The target was single-strand DNA-binding protein from Nonomuraea.

Target sequence: MDHNDVQLTGKLSGAPEHREMPSGDTQTAWRLVVRRPQPRPRAVVDTIRCVTYDPDVTAFVEGLASGDRMEVSGAIRCRIYGPPHAKVWRYVVEVASATRAPVPAAEAVVTC

Starting antibody Fv, numbered sequentially along each chain: VH: EVQLVESGGGLVKPGGSLKLSCAASGFSFSYYGMSWVRQTPEKRLEWVAMIGAITGPQYYPDSVKGRFTISRDNAKNTLYLQMSSLRSEDTAMYYCARRKPGGTYSYWGQGTLVTVSS VL: DIQMTQSPASQSASLGESVTITCLASQTNEDYRAWYQQKPGKSPQLLIYAADNLADGVPSRFSGSGSGTKFSFKISSLQAEDFVSYYCQQHEDGLATFGGGTKLEIK

The two are predicted to dock like this:
Amino acid sequence: MDHNDVQLTGKLSGAPEHREMPSGDTQTAWRLVVRRPQPRPRAVVDTIRCVTYDPDVTAFVEGLASGDRMEVSGAIRCRIYGPPHAKVWRYVVEVASATRAPVPAAEAVVTC
Amino acid sequence: EVQLVESGGGLVKPGGSLKLSCAASGFSFSYYGMSWVRQTPEKRLEWVAMIGAITGPQYYPDSVKGRFTISRDNAKNTLYLQMSSLRSEDTAMYYCARRKPGGTYSYWGQGTLVTVSS
Amino acid sequence: DIQMTQSPASQSASLGESVTITCLASQTNEDYRAWYQQKPGKSPQLLIYAADNLADGVPSRFSGSGSGTKFSFKISSLQAEDFVSYYCQQHEDGLATFGGGTKLEIK
Repeated sequence: MDHNDVQLTGKLSGAPEHREMPSGDTQTAWRLVVRRPQPRPRAVVDTIRCVTYDPDVTAFVEGLASGDRMEVSGAIRCRIYGPPHAKVWRYVVEVASATRAPVPAAEAVVTC
Repeated sequence: EVQLVESGGGLVKPGGSLKLSCAASGFSFSYYGMSWVRQTPEKRLEWVAMIGAITGPQYYPDSVKGRFTISRDNAKNTLYLQMSSLRSEDTAMYYCARRKPGGTYSYWGQGTLVTVSS
Repeated sequence: DIQMTQSPASQSASLGESVTITCLASQTNEDYRAWYQQKPGKSPQLLIYAADNLADGVPSRFSGSGSGTKFSFKISSLQAEDFVSYYCQQHEDGLATFGGGTKLEIK
């Protein structure tokens, strides 16, 4: 079995959005803002698109306010669009579990 | 613990109406898709309605479309099935079921019996 | 419109034997196939989802497989509690279809 395992810690950016899939499932999508480890005069962040189909994860994310911190575990997924010679790769993290992350005492220890 | 408890079944004449209820507890009801599935006297299982999470869309097979209406009250953690123009072939045990992502049913209630007979 | 043929409708077997139950779908939709167990007087219970994944608490003697329009469910080393009814399911675009059921009886 191939391996695909993603763990991220970051801040919720904005409100989660819901979309009804043709299958009858509900997709919940949000943005996770992940700060790069080195401090800089301007914050350097990665904005990672997260999705879930798990209602318990959806309920958890809906309980957060923008700026709240979370830890997610899941897998990276790729969706490809466009004509054969002009394809666009779009990546998301499909989240299987999520928990509230602590205030970044661990980041403070690392960054001084 | 997840619990689903159906009520509202009974004996009704053809052409009649009934409204079934399903009280849910032990999970975040609003975020789960929910279905009604019935079991006929011949022990066949038939899906009869699905409603998406939150206030999502409703889905019906042709056999009940126009006669049955699924709804939910997320504040009361309750799923409903309004049945009208009932026929003898609608006689069945009606189950409330919680939909797992991918369209399978991880939890079922005990069922409520609907009998349509003259 | 998906039609499901589940076979056999009934099967006799002895303790410790293995049995296989088969569903034939009219269309290929391999992603979302499930198997349910139903004990007399009880509601169905999920055993297998997404073709071959065991639901929580389900013993490893149960397994699912299949490709194309045919999918199968196997019980290895039958135990006394296994002699009940089983149903297959497939879904597509919010629509669910169940097989006709198989009653497993002790010989």

All structures here were computed, and the binding outcomes are predictions drawn from them rather than measurements.

## Design 1

Heavy-chain T55S/P101R ranked far lower than the starting design, which remained the incumbent. In CDR-H3, P101 had rested against target Y53 and P55, whereas T55 in CDR-H2 had no stable partner. The variant could not be placed reliably, perhaps because a flexible, charged arginine was a poor substitute for a compact ring.

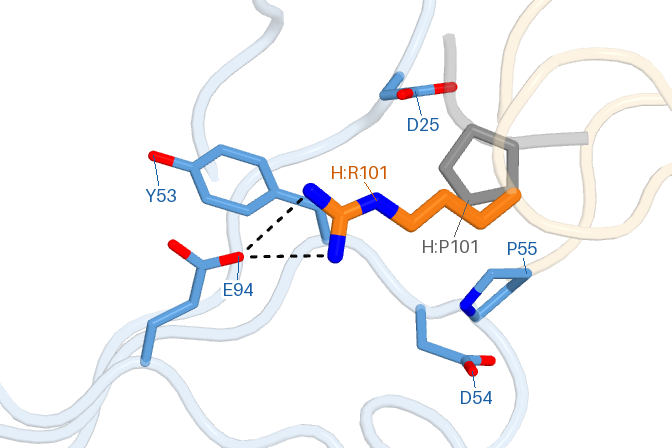
Heavy-chain P101R near target Y53, D54 and P55, with the old side chain gray, the new one orange and target residues blue. In every panel, a dashed line is a polar contact in that particular model; the discussion ignores those that don't recur across predictions.

## Design 2

Predicted affinity was lower with heavy-chain S28P/G52L. The CDR-H1 proline met target A59, and the CDR-H2 leucine reached target E20 and G24. However, heavy-chain M50 lost target G24, and heavy-chain R99 lost its salt bridge to target D25. The added bulk may have displaced more useful interactions.

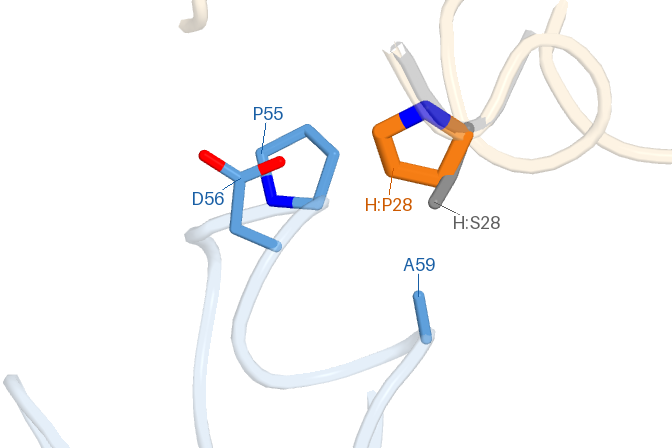
Heavy-chain S28P beside target P55, D56 and A59.

## Design 3

Heavy-chain Y32N/Y59M was predicted to bind much more weakly. Y32 had lain against target P55 and hydrogen-bonded to target D56, while Y59 had covered target G24. No dependable complex emerged, so the cost of removing either aromatic ring was unclear.

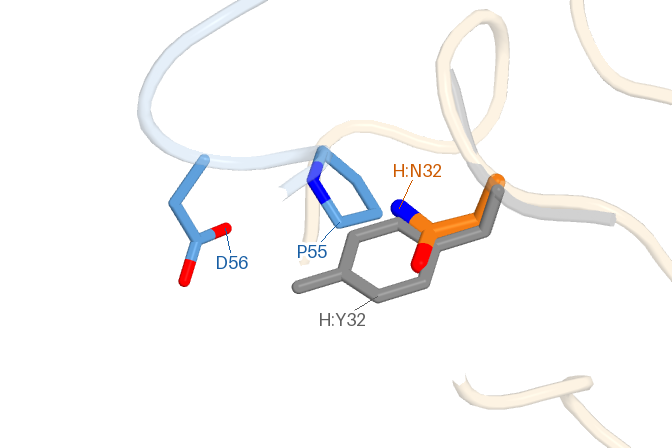
Heavy-chain Y32N with target P55 and D56.

## Design 4

The heavy-chain pair G56S/G102I ranked far lower. G56 had only grazed target E20, but the G102 backbone had hydrogen-bonded to target D25. A β-branched isoleucine might have strained that part of CDR-H3, although the variant's placement was too uncertain to tell.

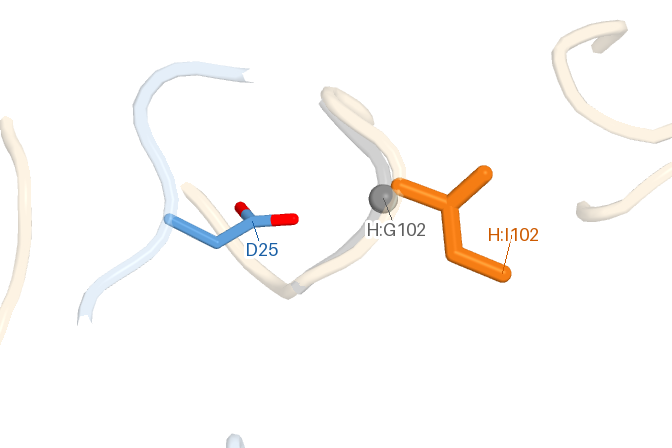
Heavy-chain G102I beside target D25.

## Design 5

Heavy-chain Y31L/Y32I was predicted to be strongly deleterious. These CDR-H1 tyrosines had together covered the target helix at P55, D56, T58, A59 and E62. The aliphatic replacements offered neither broad rings nor hydroxyl groups, which may explain why no convincing binding mode was found.

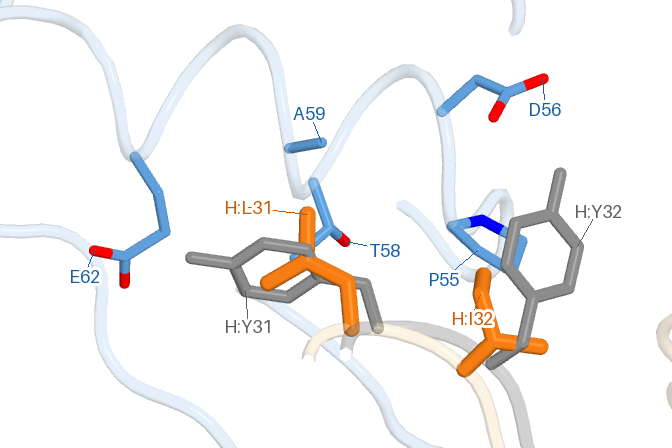
Heavy-chain Y31L/Y32I laid onto the earlier design's pose, with target P55, D56, T58, A59 and E62.

## Design 6

Heavy-chain I54L with light-chain H91Q ranked higher and became the incumbent. The CDR-H2 leucine leaned on target H18, as isoleucine had, and the CDR-L3 glutamine only skimmed target S23, as histidine had. These unchanged contacts did not explain the gain, and neither edit could be credited alone.

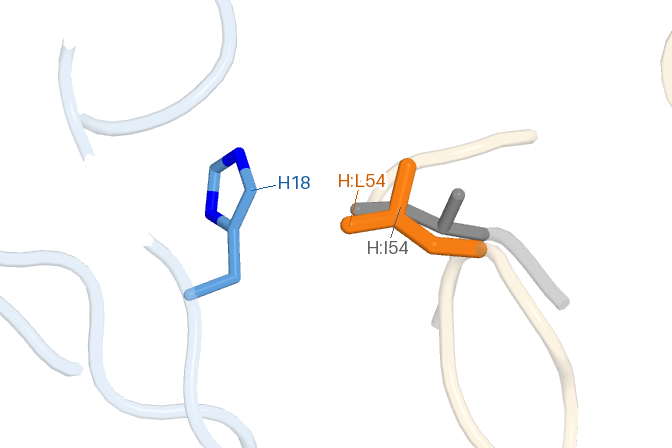
Heavy-chain I54L beside target H18.

## Design 7

With heavy-chain G52L/R99V, the modelled interaction became much weaker. R99 had hydrogen-bonded to the backbone of target S23 and G24 and paired with the charge of target D25; valine's side chain can do neither. That loss plausibly left the antibody without a settled position, though the leucine, replacing a glycine with no lasting contact, may have contributed.

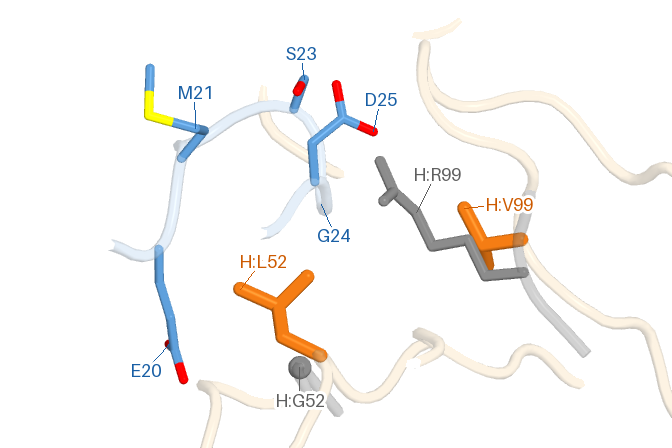
Heavy-chain G52L/R99V with target E20, S23, G24 and D25.

## Design 8

Heavy-chain G102K with light-chain D93G was predicted to bind more tightly, and both edits were carried forward. K102 kept the backbone hydrogen bond to target D25, and G93 stayed at the fringe of target P22 and S23. The new contacts came from light-chain Y32, which settled against target S23 and hydrogen-bonded to it and to target D25. Adding a positive charge and removing a negative one may also have suited this acidic surface.

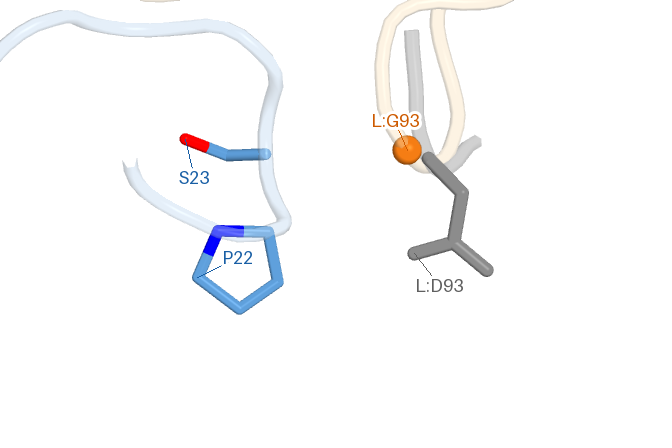
Light-chain D93G near target P22 and S23.

## Design 9

Predicted affinity fell sharply with heavy-chain P101R and light-chain G94S. The arginine kept target Y53 but traded target P55 for D54, while the serine gave up glycine's backbone hydrogen bond to target S23. Heavy-chain Y31 also lost target P55, and heavy-chain M50 and R99 lost interactions with target G24, suggesting disruption at both the helix and the turn.

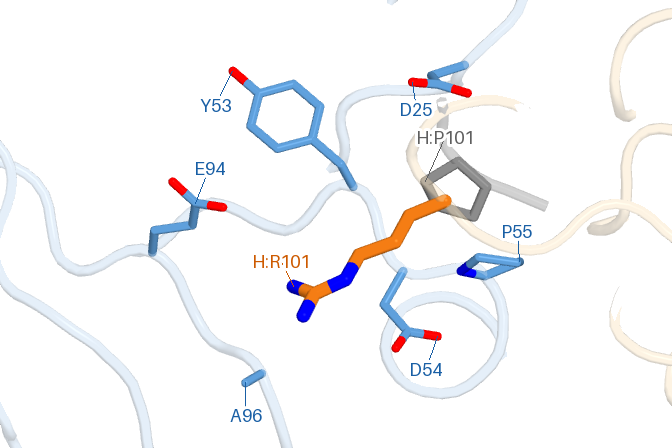
Heavy-chain P101R among target D25, Y53, D54 and P55.

## Design 10

Heavy-chain T55S with light-chain G94S ranked lower. Heavy-chain position 55 remained unengaged, but S94 again lacked the backbone bond to target S23. Hydrogen bonds from light-chain Y32 to target S23 and D25, and from heavy-chain R99 to target G24, also disappeared. Extra packing by heavy-chain Y32 and Y59 apparently could not compensate.

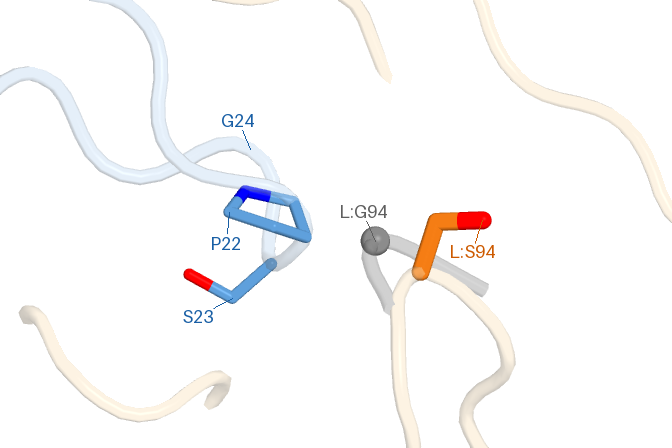
Light-chain G94S beside target P22, S23 and G24.

## Design 11

Much weaker binding was predicted for heavy-chain Y32I/R99K. Lysine preserved the salt bridge to target D25 but not arginine's bonds to the target backbone, suggesting that charge alone was insufficient. Isoleucine kept target P55 but lost the bond to target D56. Although heavy-chain S28 picked up both of those residues, the light chain lost hydrogen bonds to target S23 and D25.

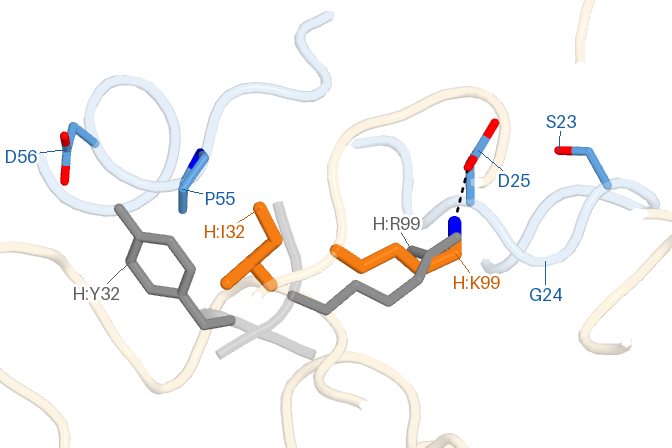
Heavy-chain Y32I/R99K with target S23, G24, D25, P55 and D56.

## Design 12

Heavy-chain S28P/P101R was predicted to be deleterious. P28 pressed against target A59, and heavy-chain R98 gained a salt bridge to target D56. Yet R101 again shifted from target P55 to D54, and heavy-chain Y31 also let go of P55. Covering that target proline seemed to matter more than the additions.

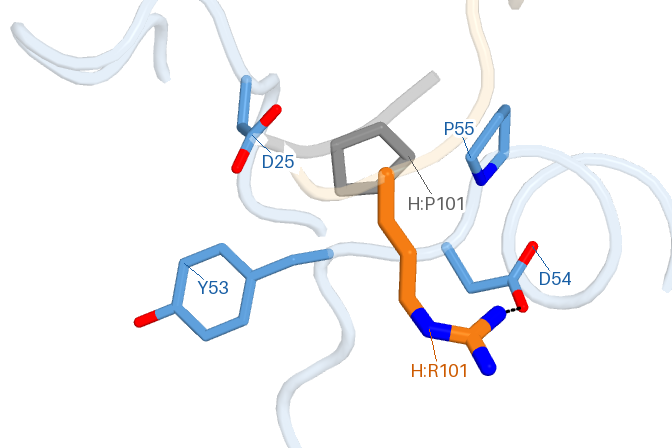
Heavy-chain P101R with target D25, Y53, D54 and P55.

## Design 13

Heavy-chain K102R with light-chain Y32N greatly weakened the modelled interaction. R102 retained the backbone bond to target D25, but N32 made none of the tyrosine's contacts with target S23 and D25, probably because it was too short. Light-chain G94 also lost its bond to target S23.

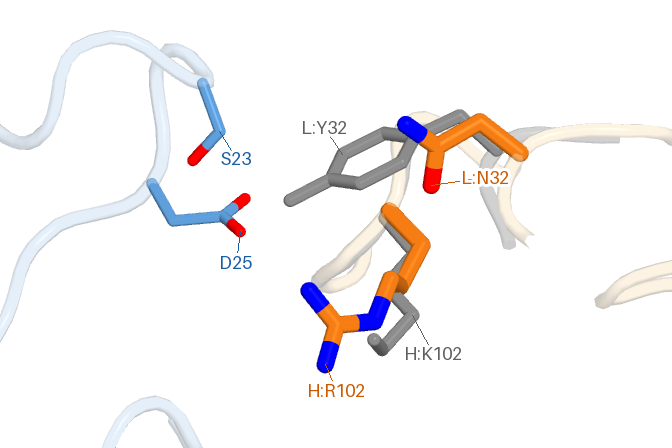
Light-chain Y32N and heavy-chain K102R near target S23 and D25.

## Design 14

Heavy-chain L54W/P57L ranked far below the incumbent. Tryptophan extended beyond target H18 to T26, T58 and E62, leucine kept target E20, and heavy-chain T55 gained a hydrogen bond to that glutamate. Only heavy-chain Y31's contact with target P55 was lost, so the contacts explained the size of the drop poorly. Crowding or a less rigid CDR-H2 were possible causes.

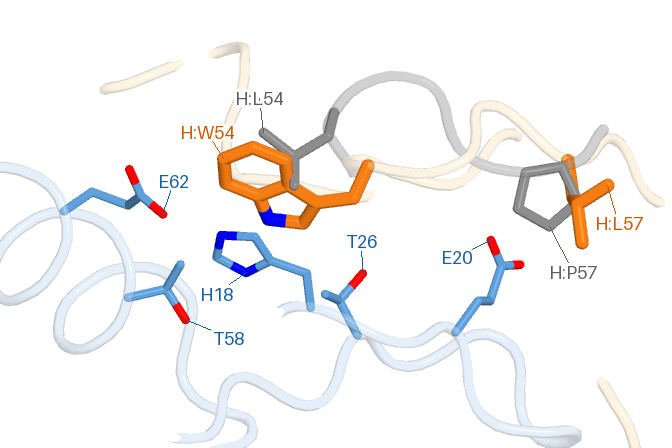
Heavy-chain L54W/P57L with target H18, E20, T26, T58 and E62.

## Design 15

Predicted affinity was far lower for heavy-chain G103K with light-chain G93K. Both glycines had sat at the margin of the target's P22–D25 turn, and neither lysine found a stable partner. Heavy-chain R99 and light-chain Y32 lost hydrogen bonds to target S23, and heavy-chain K102 lost its bond to target D25. The long side chains may have prevented a close approach.

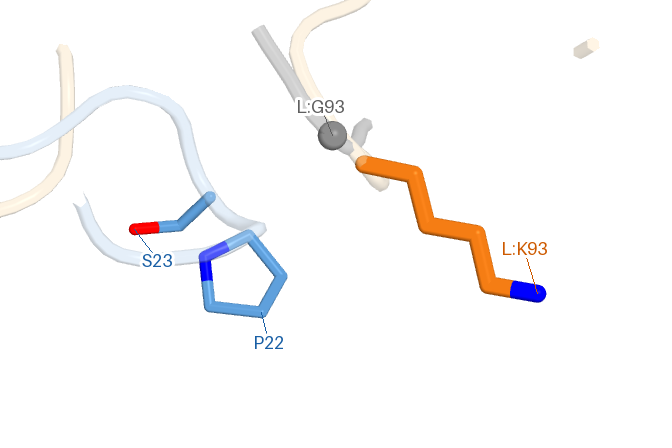
Light-chain G93K near target P22 and S23.

## Design 16

Light-chain G93W/G94S was expected to bind far more weakly. Tryptophan lay against target P22, but serine once more forfeited the backbone bond to target S23. Glycine may have allowed a CDR-L3 conformation needed for that bond, which added hydrophobic contact did not replace.

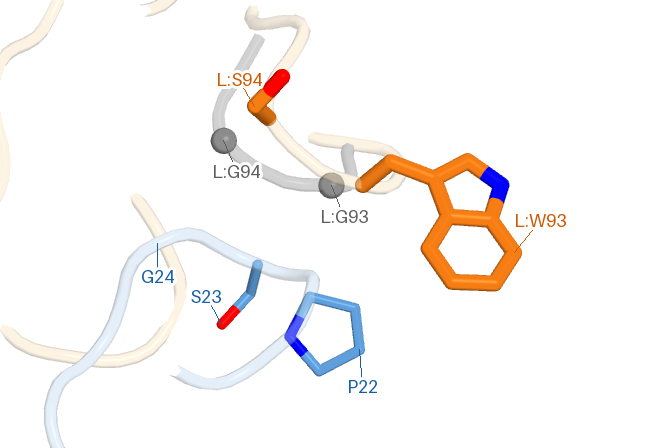
Light-chain G93W/G94S with target P22, S23 and G24.

## Design 17

Heavy-chain Y31L/K102Q ranked much lower. Y31 had spanned target P55, T58, A59 and E62, and K102 had bonded through its backbone to target D25. Reduced helix coverage and a lost positive charge were both plausible causes, but there was no trustworthy structure to distinguish them.

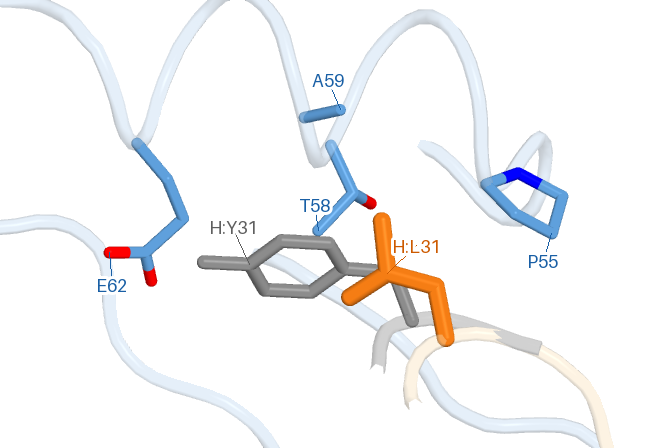
Heavy-chain Y31L beside target P55, T58, A59 and E62.

## Design 18

Heavy-chain P101R with light-chain E92L was predicted to be highly deleterious. Light-chain position 92 had no persistent contact before or after. R101 formed a salt bridge to target D54 but abandoned target Y53 and P55. Heavy-chain Y31 gained a hydrogen bond to target E62 while losing target P55, and heavy-chain M50 lost target G24. New polar contacts again seemed a poor exchange for close packing.

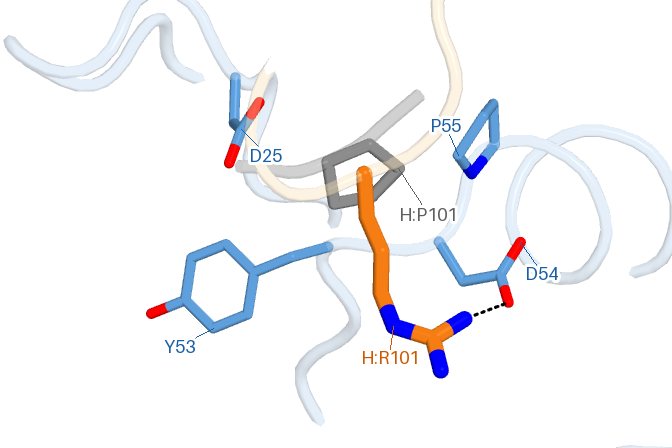
Heavy-chain P101R near target D25, Y53, D54 and P55.

## The resulting antibody

Design 8 was the best overall and ranked far higher than the start, with moderate confidence in its predicted interface. It carried heavy-chain I54L/G102K and light-chain H91Q/D93G.

Final sequence: VH: EVQLVESGGGLVKPGGSLKLSCAASGFSFSYYGMSWVRQTPEKRLEWVAMIGALTGPQYYPDSVKGRFTISRDNAKNTLYLQMSSLRSEDTAMYYCARRKPKGTYSYWGQGTLVTVSS VL: DIQMTQSPASQSASLGESVTITCLASQTNEDYRAWYQQKPGKSPQLLIYAADNLADGVPSRFSGSGSGTKFSFKISSLQAEDFVSYYCQQQEGGLATFGGGTKLEIK

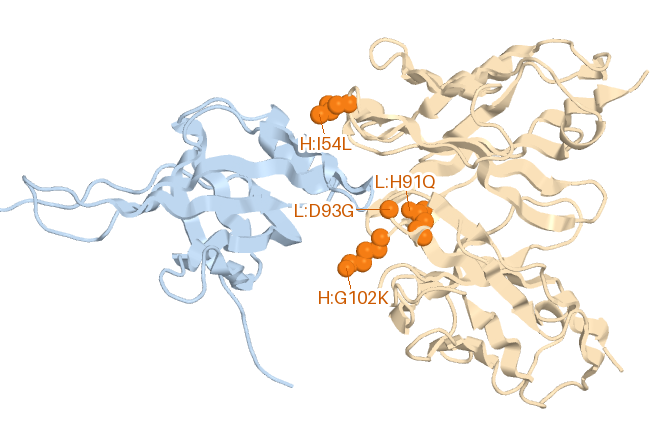
The final complex, with the target pale blue, the binder pale orange and side chains that differ from the start as orange spheres.

At the target's S23–D25 turn, the predictions favored a hydrogen-bond network: arginine at heavy-chain 99, tyrosine at light-chain 32, glycine at light-chain 94 and the backbone of heavy-chain 102, where lysine was accommodated. At the target helix, they favored heavy-chain tyrosines 31 and 32 and proline 101, all gathered around target P55. Heavy-chain L54 and P57 supplied modestly sized nonpolar contacts with target H18 and E20.

Because edits came in pairs, individual preferences remained inferences. The predictions disfavored uncovering target P55, enlarging the glycines near the turn at heavy-chain 52 and 103 or light-chain 93 and 94, and gaining new contacts at the expense of the hydrogen bonds around target S23 and D25.